Designing a small helical binder for RPC9

A methionine on the extended N-terminal segment of RPC9 offers a binder a flexible, nonpolar side chain, close to a surface formed by the target's helices. The target is DNA-directed RNA polymerase III subunit RPC9 from Acrobeloides nanus, and the binder has 64 residues, arranged as two helices and a tail.

Target sequence: TLKMEVVDPTNMLLTNQEVLTLLKEVKARPQPGKRSRNHATIVHETMKYLSTSPAAAQNRQHIEKLILSVEKFKLFPFEIMQLINLRPSTQVELQLLIEEAEERLTVDQVDELLKIIKNCLPPQKKEN

Starting binder: SLSSREEALAQNIVRIFSQRFKEEMREAKKSGGKPSKKEALKAIKRLLELLYSFAKEFGIRITD

The two are predicted to dock like this:
Amino acid sequence: TLKMEVVDPTNMLLTNQEVLTLLKEVKARPQPGKRSRNHATIVHETMKYLSTSPAAAQNRQHIEKLILSVEKFKLFPFEIMQLINLRPSTQVELQLLIEEAEERLTVDQVDELLKIIKNCLPPQKKEN
Amino acid sequence: SLSSREEALAQNIVRIFSQRFKEEMREAKKSGGKPSKKEALKAIKRLLELLYSFAKEFGIRITD
């Protein structure tokens, strides 16, 4: 069974927008040596994936506005990151991202969260 | 020496690939054994091999 998770992470959660920004900087700054061929492939594949995600339309101001707007819901940082990264638009999508959502949030609060997400985060650009 | 910023980037790339692998596995399941499913699984295998090499280069431990 394939399960790919970091063992003992160093607590460095980044939104996908922050990752995309850093990858652009890494690509713009050539590194000496050719031992990084796999590195270059991974960077390229990650940027390609993120360019079709909500992160491609986001900036720092969108993310900061969301974080402040959802503060009252007492969400875990990982949950907030997932809201930013995945931009759920339905109750089911949102509830899948919040641990024990039915016990922590009322239906009205879930609706309020969805409105906040829609107002703070631009929709991802879709391929034609 | 690896900066904390570079380490954070590397760990988040691993997280992003994990999410991507989950999505690719879901897509392969929908294909129901067609040739496109076999091609998707080959692509997933290739990406897994690259990710293991990348993680090792940065000293990141990952589960099997």

All structures and binding effects here come from computation and await testing by experiment. Each mutant is made from, and compared with, the best design so far, and its changes are dropped unless stated otherwise. Residues belong to the binder unless assigned to the target.

1. E7Y and R20L alter the first helix, and I60F the tail. Glu7 grazes target Thr10, Arg20 pairs with target Glu45 and rests on target Tyr49, and Ile60 meets target Val6. The mutant is predicted to diminish binding. It cannot be placed reliably, though losing the salt bridge may contribute.

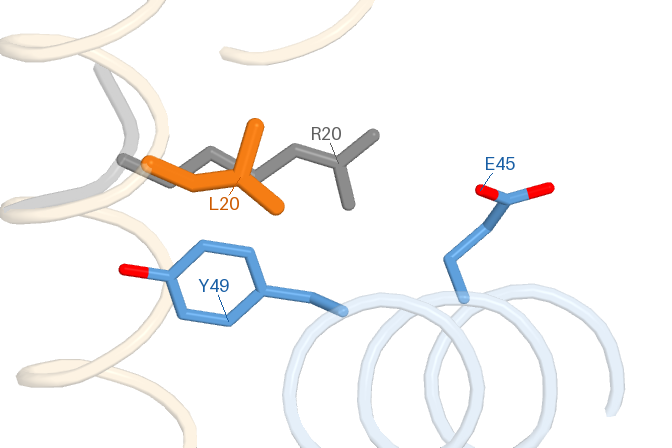
R20L beside target Glu45 and Tyr49, with the old side chain gray, the new one orange and target residues blue. Throughout, dashed lines are the polar contacts of just the one model drawn; the text counts only contacts that most of the models share.

2. E7Q and I16R replace the peripheral Glu7 and a first-helix isoleucine nestled among the target's Asn16, Val19, Thr46, Tyr49 and Leu50. Predicted binding is greatly diminished. The bound arrangement is uncertain, but a charge would probably be costly in this largely nonpolar pocket.

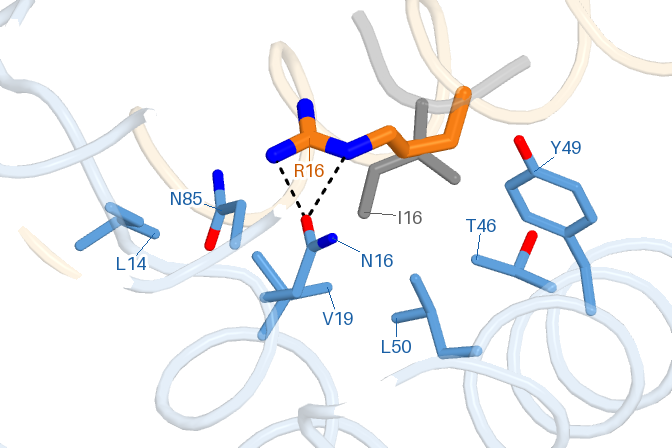
I16R among target Asn16, Val19, Thr46, Tyr49 and Leu50.

3. A8M, R20N and F54Y change Ala8, beside target Met12, the salt-bridging Arg20, and second-helix Phe54, against target His39 and Ile42. Together they are predicted to be harmful. No dependable complex emerges; removal of Arg20 is again a suspect, although either enlarged side chain could interfere.

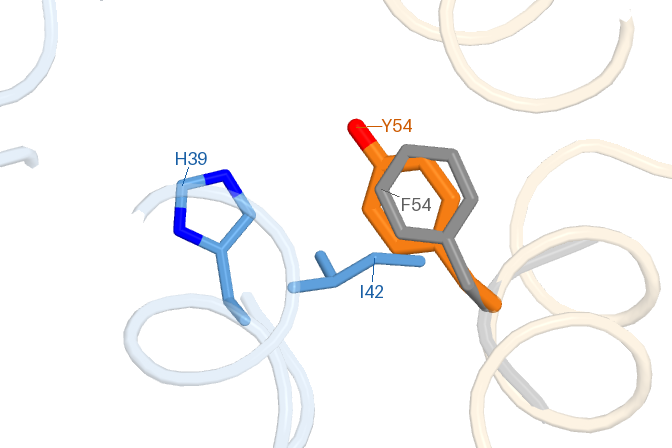
F54Y beside target His39 and Ile42.

4. F17I and I62V shrink Phe17, which reaches target Ile42 and Thr46 from the first helix, and Ile62, which touches target Met4 from the tail. The pair is predicted to boost binding and is carried forward. Ile17 keeps target Ile42, Val62 touches target Met4 and Glu5, and Leu47 gains target Ile42 and Glu45. Smaller side chains may let the helices settle more comfortably.

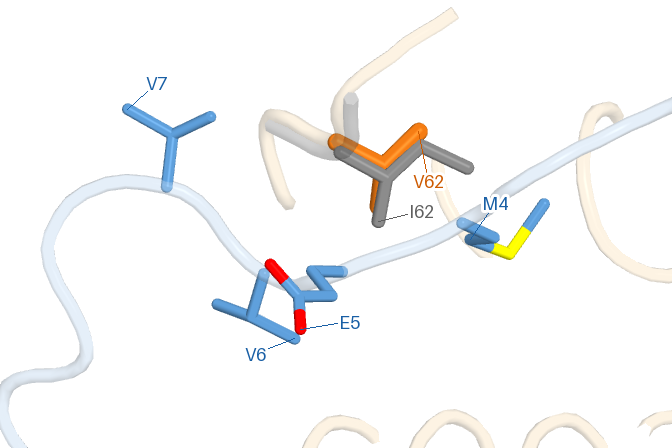
I62V alongside target Met4, Glu5, Val6 and Val7.

5. N12I and T63D replace two residues that hydrogen-bond to the target's backbone, first-helix Asn12 at target Leu14 and tail residue Thr63 at target Glu5. This mutant is predicted to be very harmful. Its position is unresolved, but branched isoleucine may fit poorly, or aspartate may repel target Glu5.

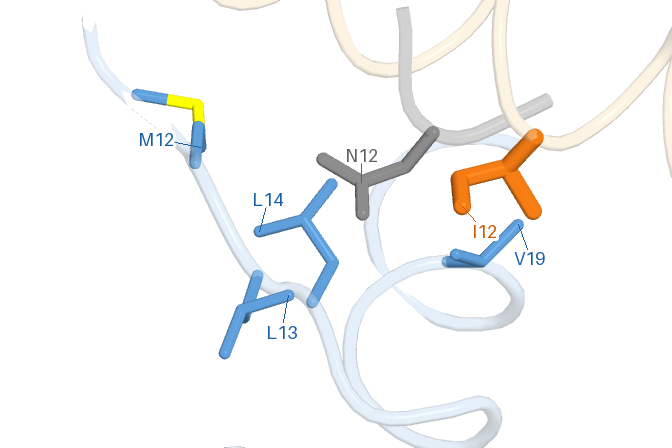
N12I near target Met12, Leu13, Leu14 and Val19.

6. L9N changes a first-helix leucine lying against target Val19, Leu22 and Leu23. On the second helix, E49V changes a residue without a regular partner, and L51P one touching target Met4 and Ile42. Binding is predicted to diminish sharply. With no trustworthy structure, plausible causes are a polar group on a nonpolar patch and a proline disrupting the helix.

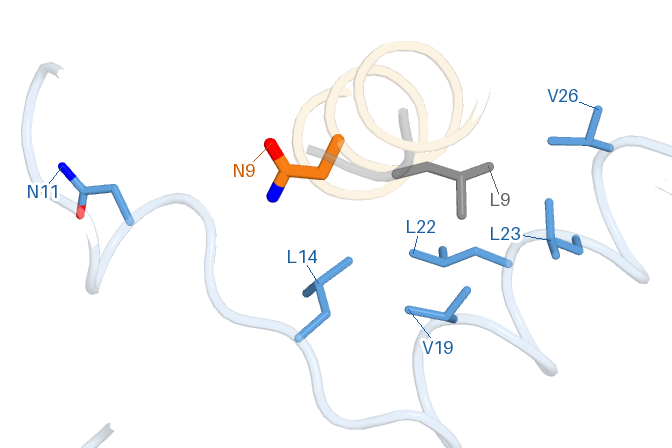
L9N facing target Val19, Leu22 and Leu23.

7. Q11T, L50F and L51Y alter Gln11 at target Val6, second-helix Leu50 at target Asn38, Thr41 and Ile42, and its neighbor Leu51. The combination is predicted to be strongly harmful. Its contacts cannot be assigned, although adjacent aromatic rings could crowd the interface.

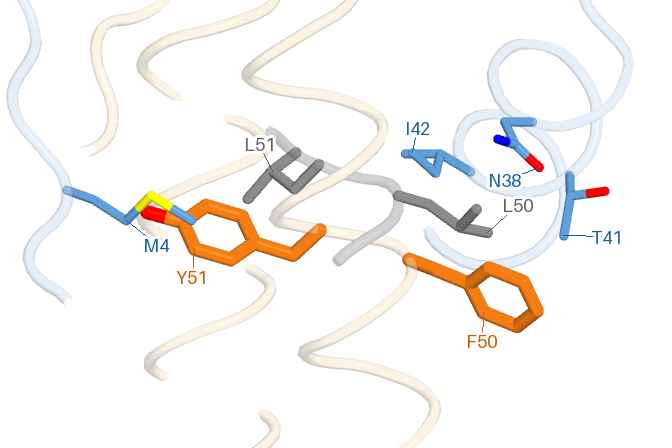
L50F and L51Y with target Met4, Asn38, Thr41 and Ile42.

8. E6D shortens a first-helix residue brushing target Arg35, while L51Q puts an amide where leucine spans target Met4 and Ile42. The changes are predicted to diminish binding greatly. Asp6 gains a salt bridge to target Arg29, but Gln51 keeps only target Met4. The new ion pair probably cannot repay the loss of nonpolar packing.

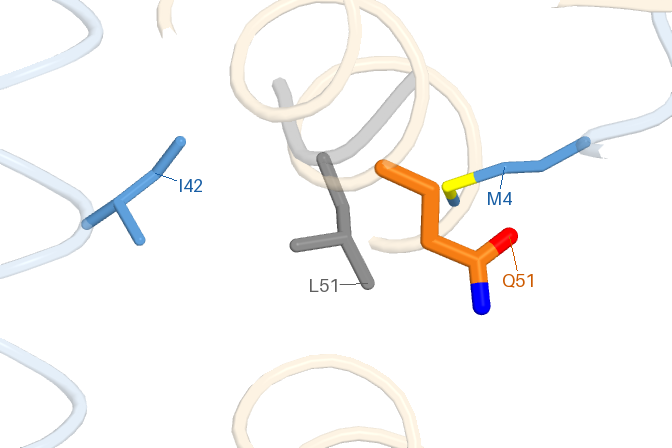
L51Q with target Met4 and Ile42.

9. Y52F and V62F change second-helix Tyr52, touching target Met4, and Val62, touching target Met4 and Glu5. They are predicted to be harmless, with no gain. Neither phenylalanine holds a lasting contact, and the structure does not explain why these losses cost so little.

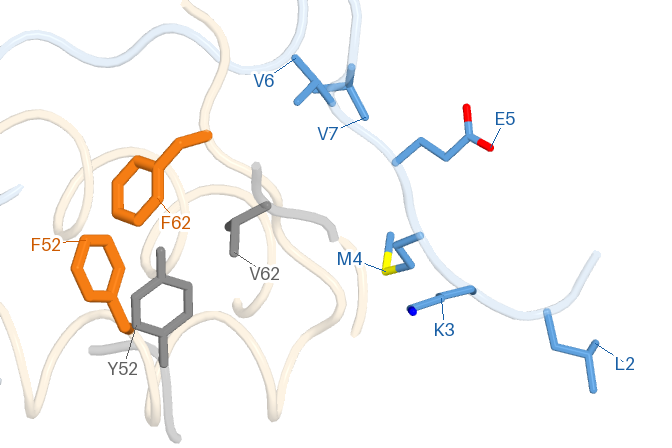
V62F and Y52F along the target segment from Leu2 to Val7.

10. F21Y adds a hydroxyl to first-helix Phe21, against target Thr1, and K45R changes a second-helix lysine with no stable partner. Predicted binding is diminished. Neither new residue engages the target, while Ser18 and Arg61 lose hydrogen bonds to its backbone. Even conservative changes may disturb the fit along the target's N-terminal segment.

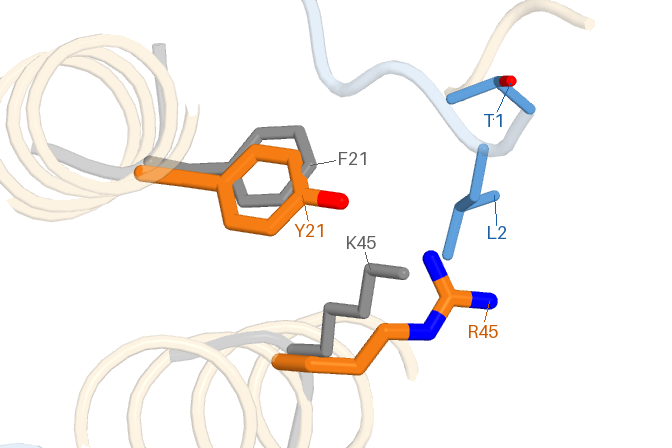
F21Y and K45R with target Thr1 and Leu2.

11. E6Q, F54L and E57A replace Glu6 near target Arg35, Phe54 on target His39 and Ile42, and second-helix Glu57, hydrogen-bonded to target Ser36. The mutant is predicted to be harmful. Leu54 retains only target Ile42, and Ala57 meets target His39. Losing the ring or the hydrogen bond could account for the result.

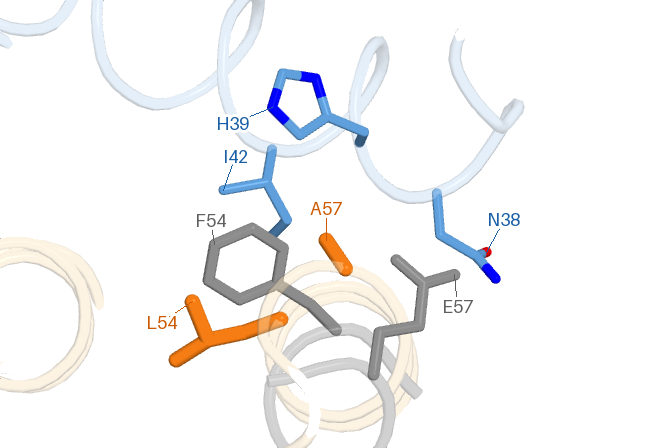
E57A and F54L near target Asn38, His39 and Ile42, with the old binder superimposed on the new pose.

12. L2V and I13E change first-helix residues with only glancing contacts, Leu2 at target Arg29 and Ile13 at target Leu23, Ile42 and Thr46. Alongside them, L47M changes a second-helix leucine on target Ile42 and Glu45. The set is predicted to be severely harmful. Val2 has no persistent contact, Glu13 presses against target Leu23, and Met47 keeps only target Glu45. Burying a carboxylate is the likeliest penalty.

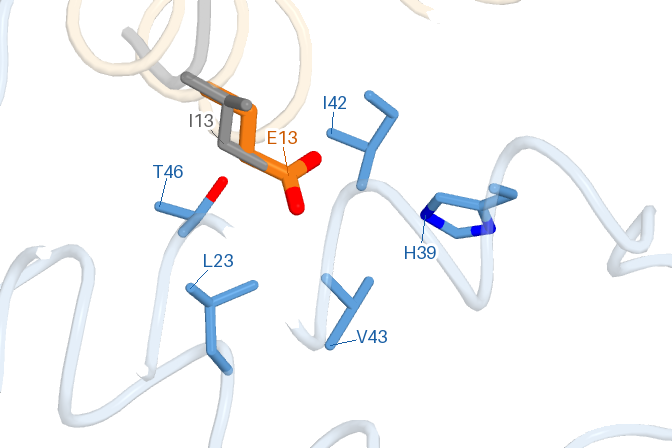
I13E among target Leu23, His39, Ile42, Val43 and Thr46.

13. I17V trims the residue on target Ile42, and L48G removes a second-helix side chain that skims target Leu2 and Met4. The predicted effect is neutral. Val17 still reaches target Ile42 and Gly48 grazes target Met4, suggesting that the removed bulk contributes little.

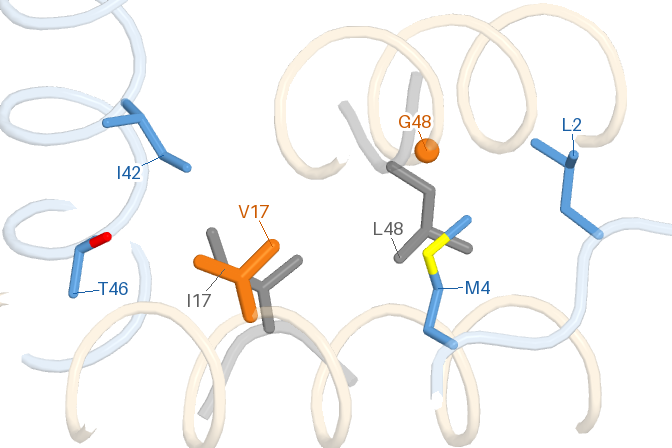
I17V and L48G with target Leu2, Met4, Ile42 and Thr46.

14. N12S shortens the asparagine that hydrogen-bonds to target Leu14 and touches target Val19, while I17M lengthens the residue on target Ile42. A boost in binding is predicted, and both changes are kept. Ser12 makes only faint contact, Met17 reaches target Glu45 and Thr46, and Gln11 and Arg20 gain hydrogen bonds to the target's backbone. These gains may outweigh the bond lost with Asn12.

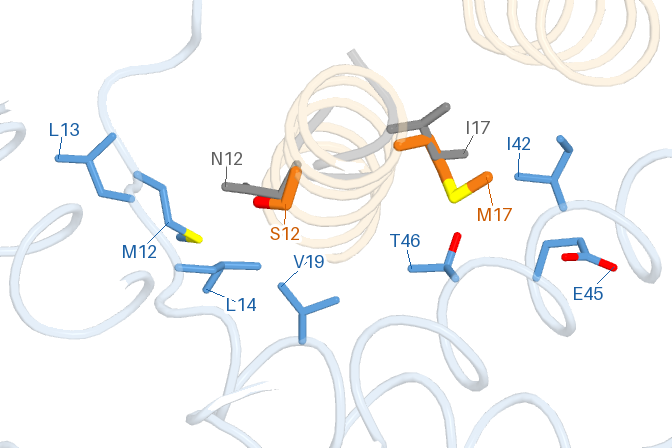
N12S and I17M with target Leu14, Val19, Ile42, Glu45 and Thr46.

15. I16Y and Y52D replace Ile16, in the pocket lined by target Val19, Tyr49 and Leu50, and Tyr52, on target Met4. They are predicted to diminish binding drastically. No reliable placement results; tyrosine may overfill the pocket, and aspartate is a poor partner for methionine.

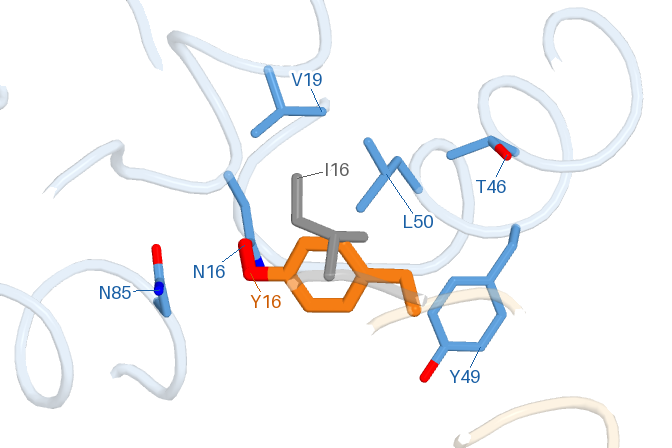
I16Y among target Asn16, Val19, Thr46, Tyr49 and Leu50.

16. Q19M changes a first-helix glutamine at the edge of target Tyr49, and L48V shortens a leucine now resting on target Leu2. This mutant is predicted to be helpful and becomes the best design so far. Both positions keep their contacts, while Ser18 trades its hydrogen bond with target Met4 for packing and Lys22 meets target Leu2. The contacts offer no clear explanation.

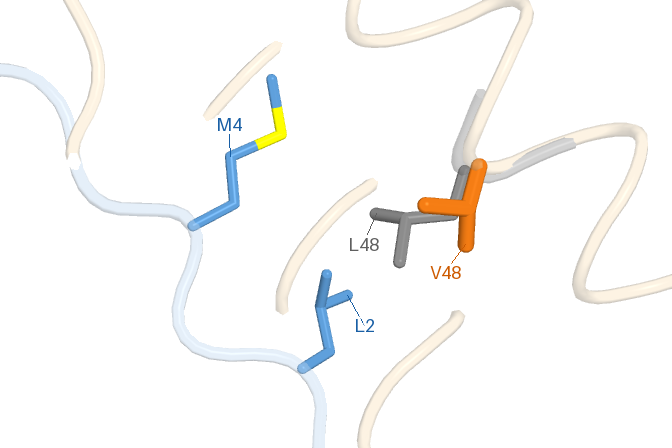
L48V beside target Leu2 and Met4.

17. K22A, L50S and F58S shrink first-helix Lys22 on target Leu2, Leu50 on target Asn38, Thr41 and Ile42, and second-helix Phe58 on target His39. The changes are predicted to boost binding and are retained. Ala22 still touches target Leu2, Ser58 loses contact, and Ser50 hydrogen-bonds to target Asn38 while keeping target Ile42. A small hydroxyl group may suit this polar edge, although its effect is not isolated.

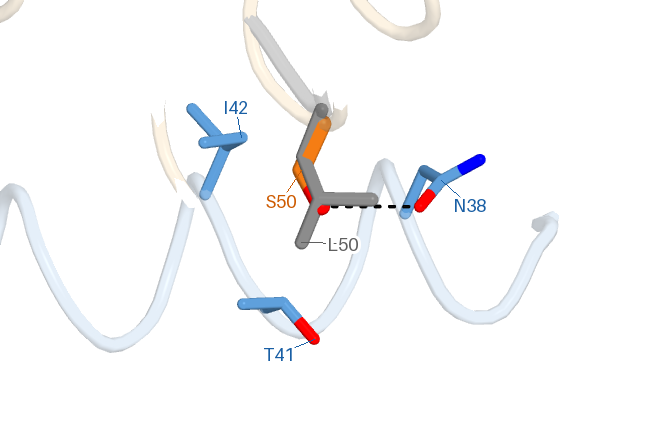
L50S beside target Asn38, Thr41 and Ile42.

Mutant 17 is the best design overall and is predicted to bind far better than the starting binder. It carries N12S, F17M, Q19M, K22A, L48V, L50S, F58S and I62V.

Final binder: SLSSREEALAQSIVRIMSMRFAEEMREAKKSGGKPSKKEALKAIKRLVESLYSFAKESGIRVTD

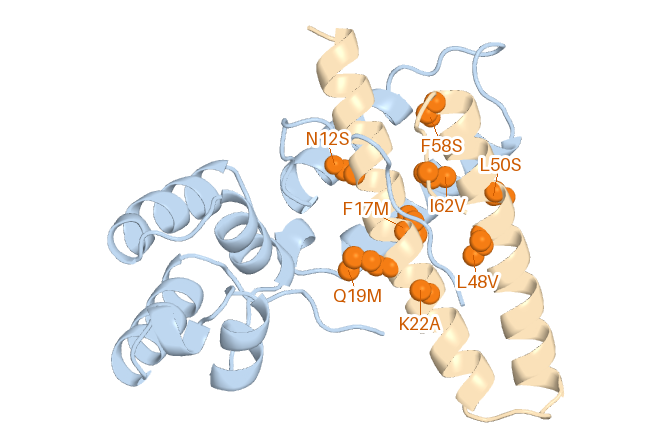
The whole final complex, with the target pale blue, the binder pale orange and side chains that differ from the start as orange spheres.

Against this target, the predictions favor a nonpolar core of moderately sized side chains. Leu9 covers target Val19, Leu22 and Leu23, Ile16 sits against target Val19, Tyr49 and Leu50, and Leu51 bridges target Met4 and Ile42. Phe54 supplies a ring against target His39 and Ile42, while position 17 accepts several nonaromatic, hydrophobic residues, with methionine in the best design.

Around this core, the favored designs keep Arg20 beside target Tyr49, along with a tail whose Arg61 and Thr63 form backbone hydrogen bonds with target Val7 and Glu5. Small residues are accommodated at positions 12, 22, 48, 50 and 58, with Ser50 offering a hydrogen bond to target Asn38.

The predictions argue against charge at positions 13 and 16, polar residues at 9 and 51, tyrosine at 16 and 51, and proline within the second helix. Because every mutant combines changes, each of these preferences remains an inference.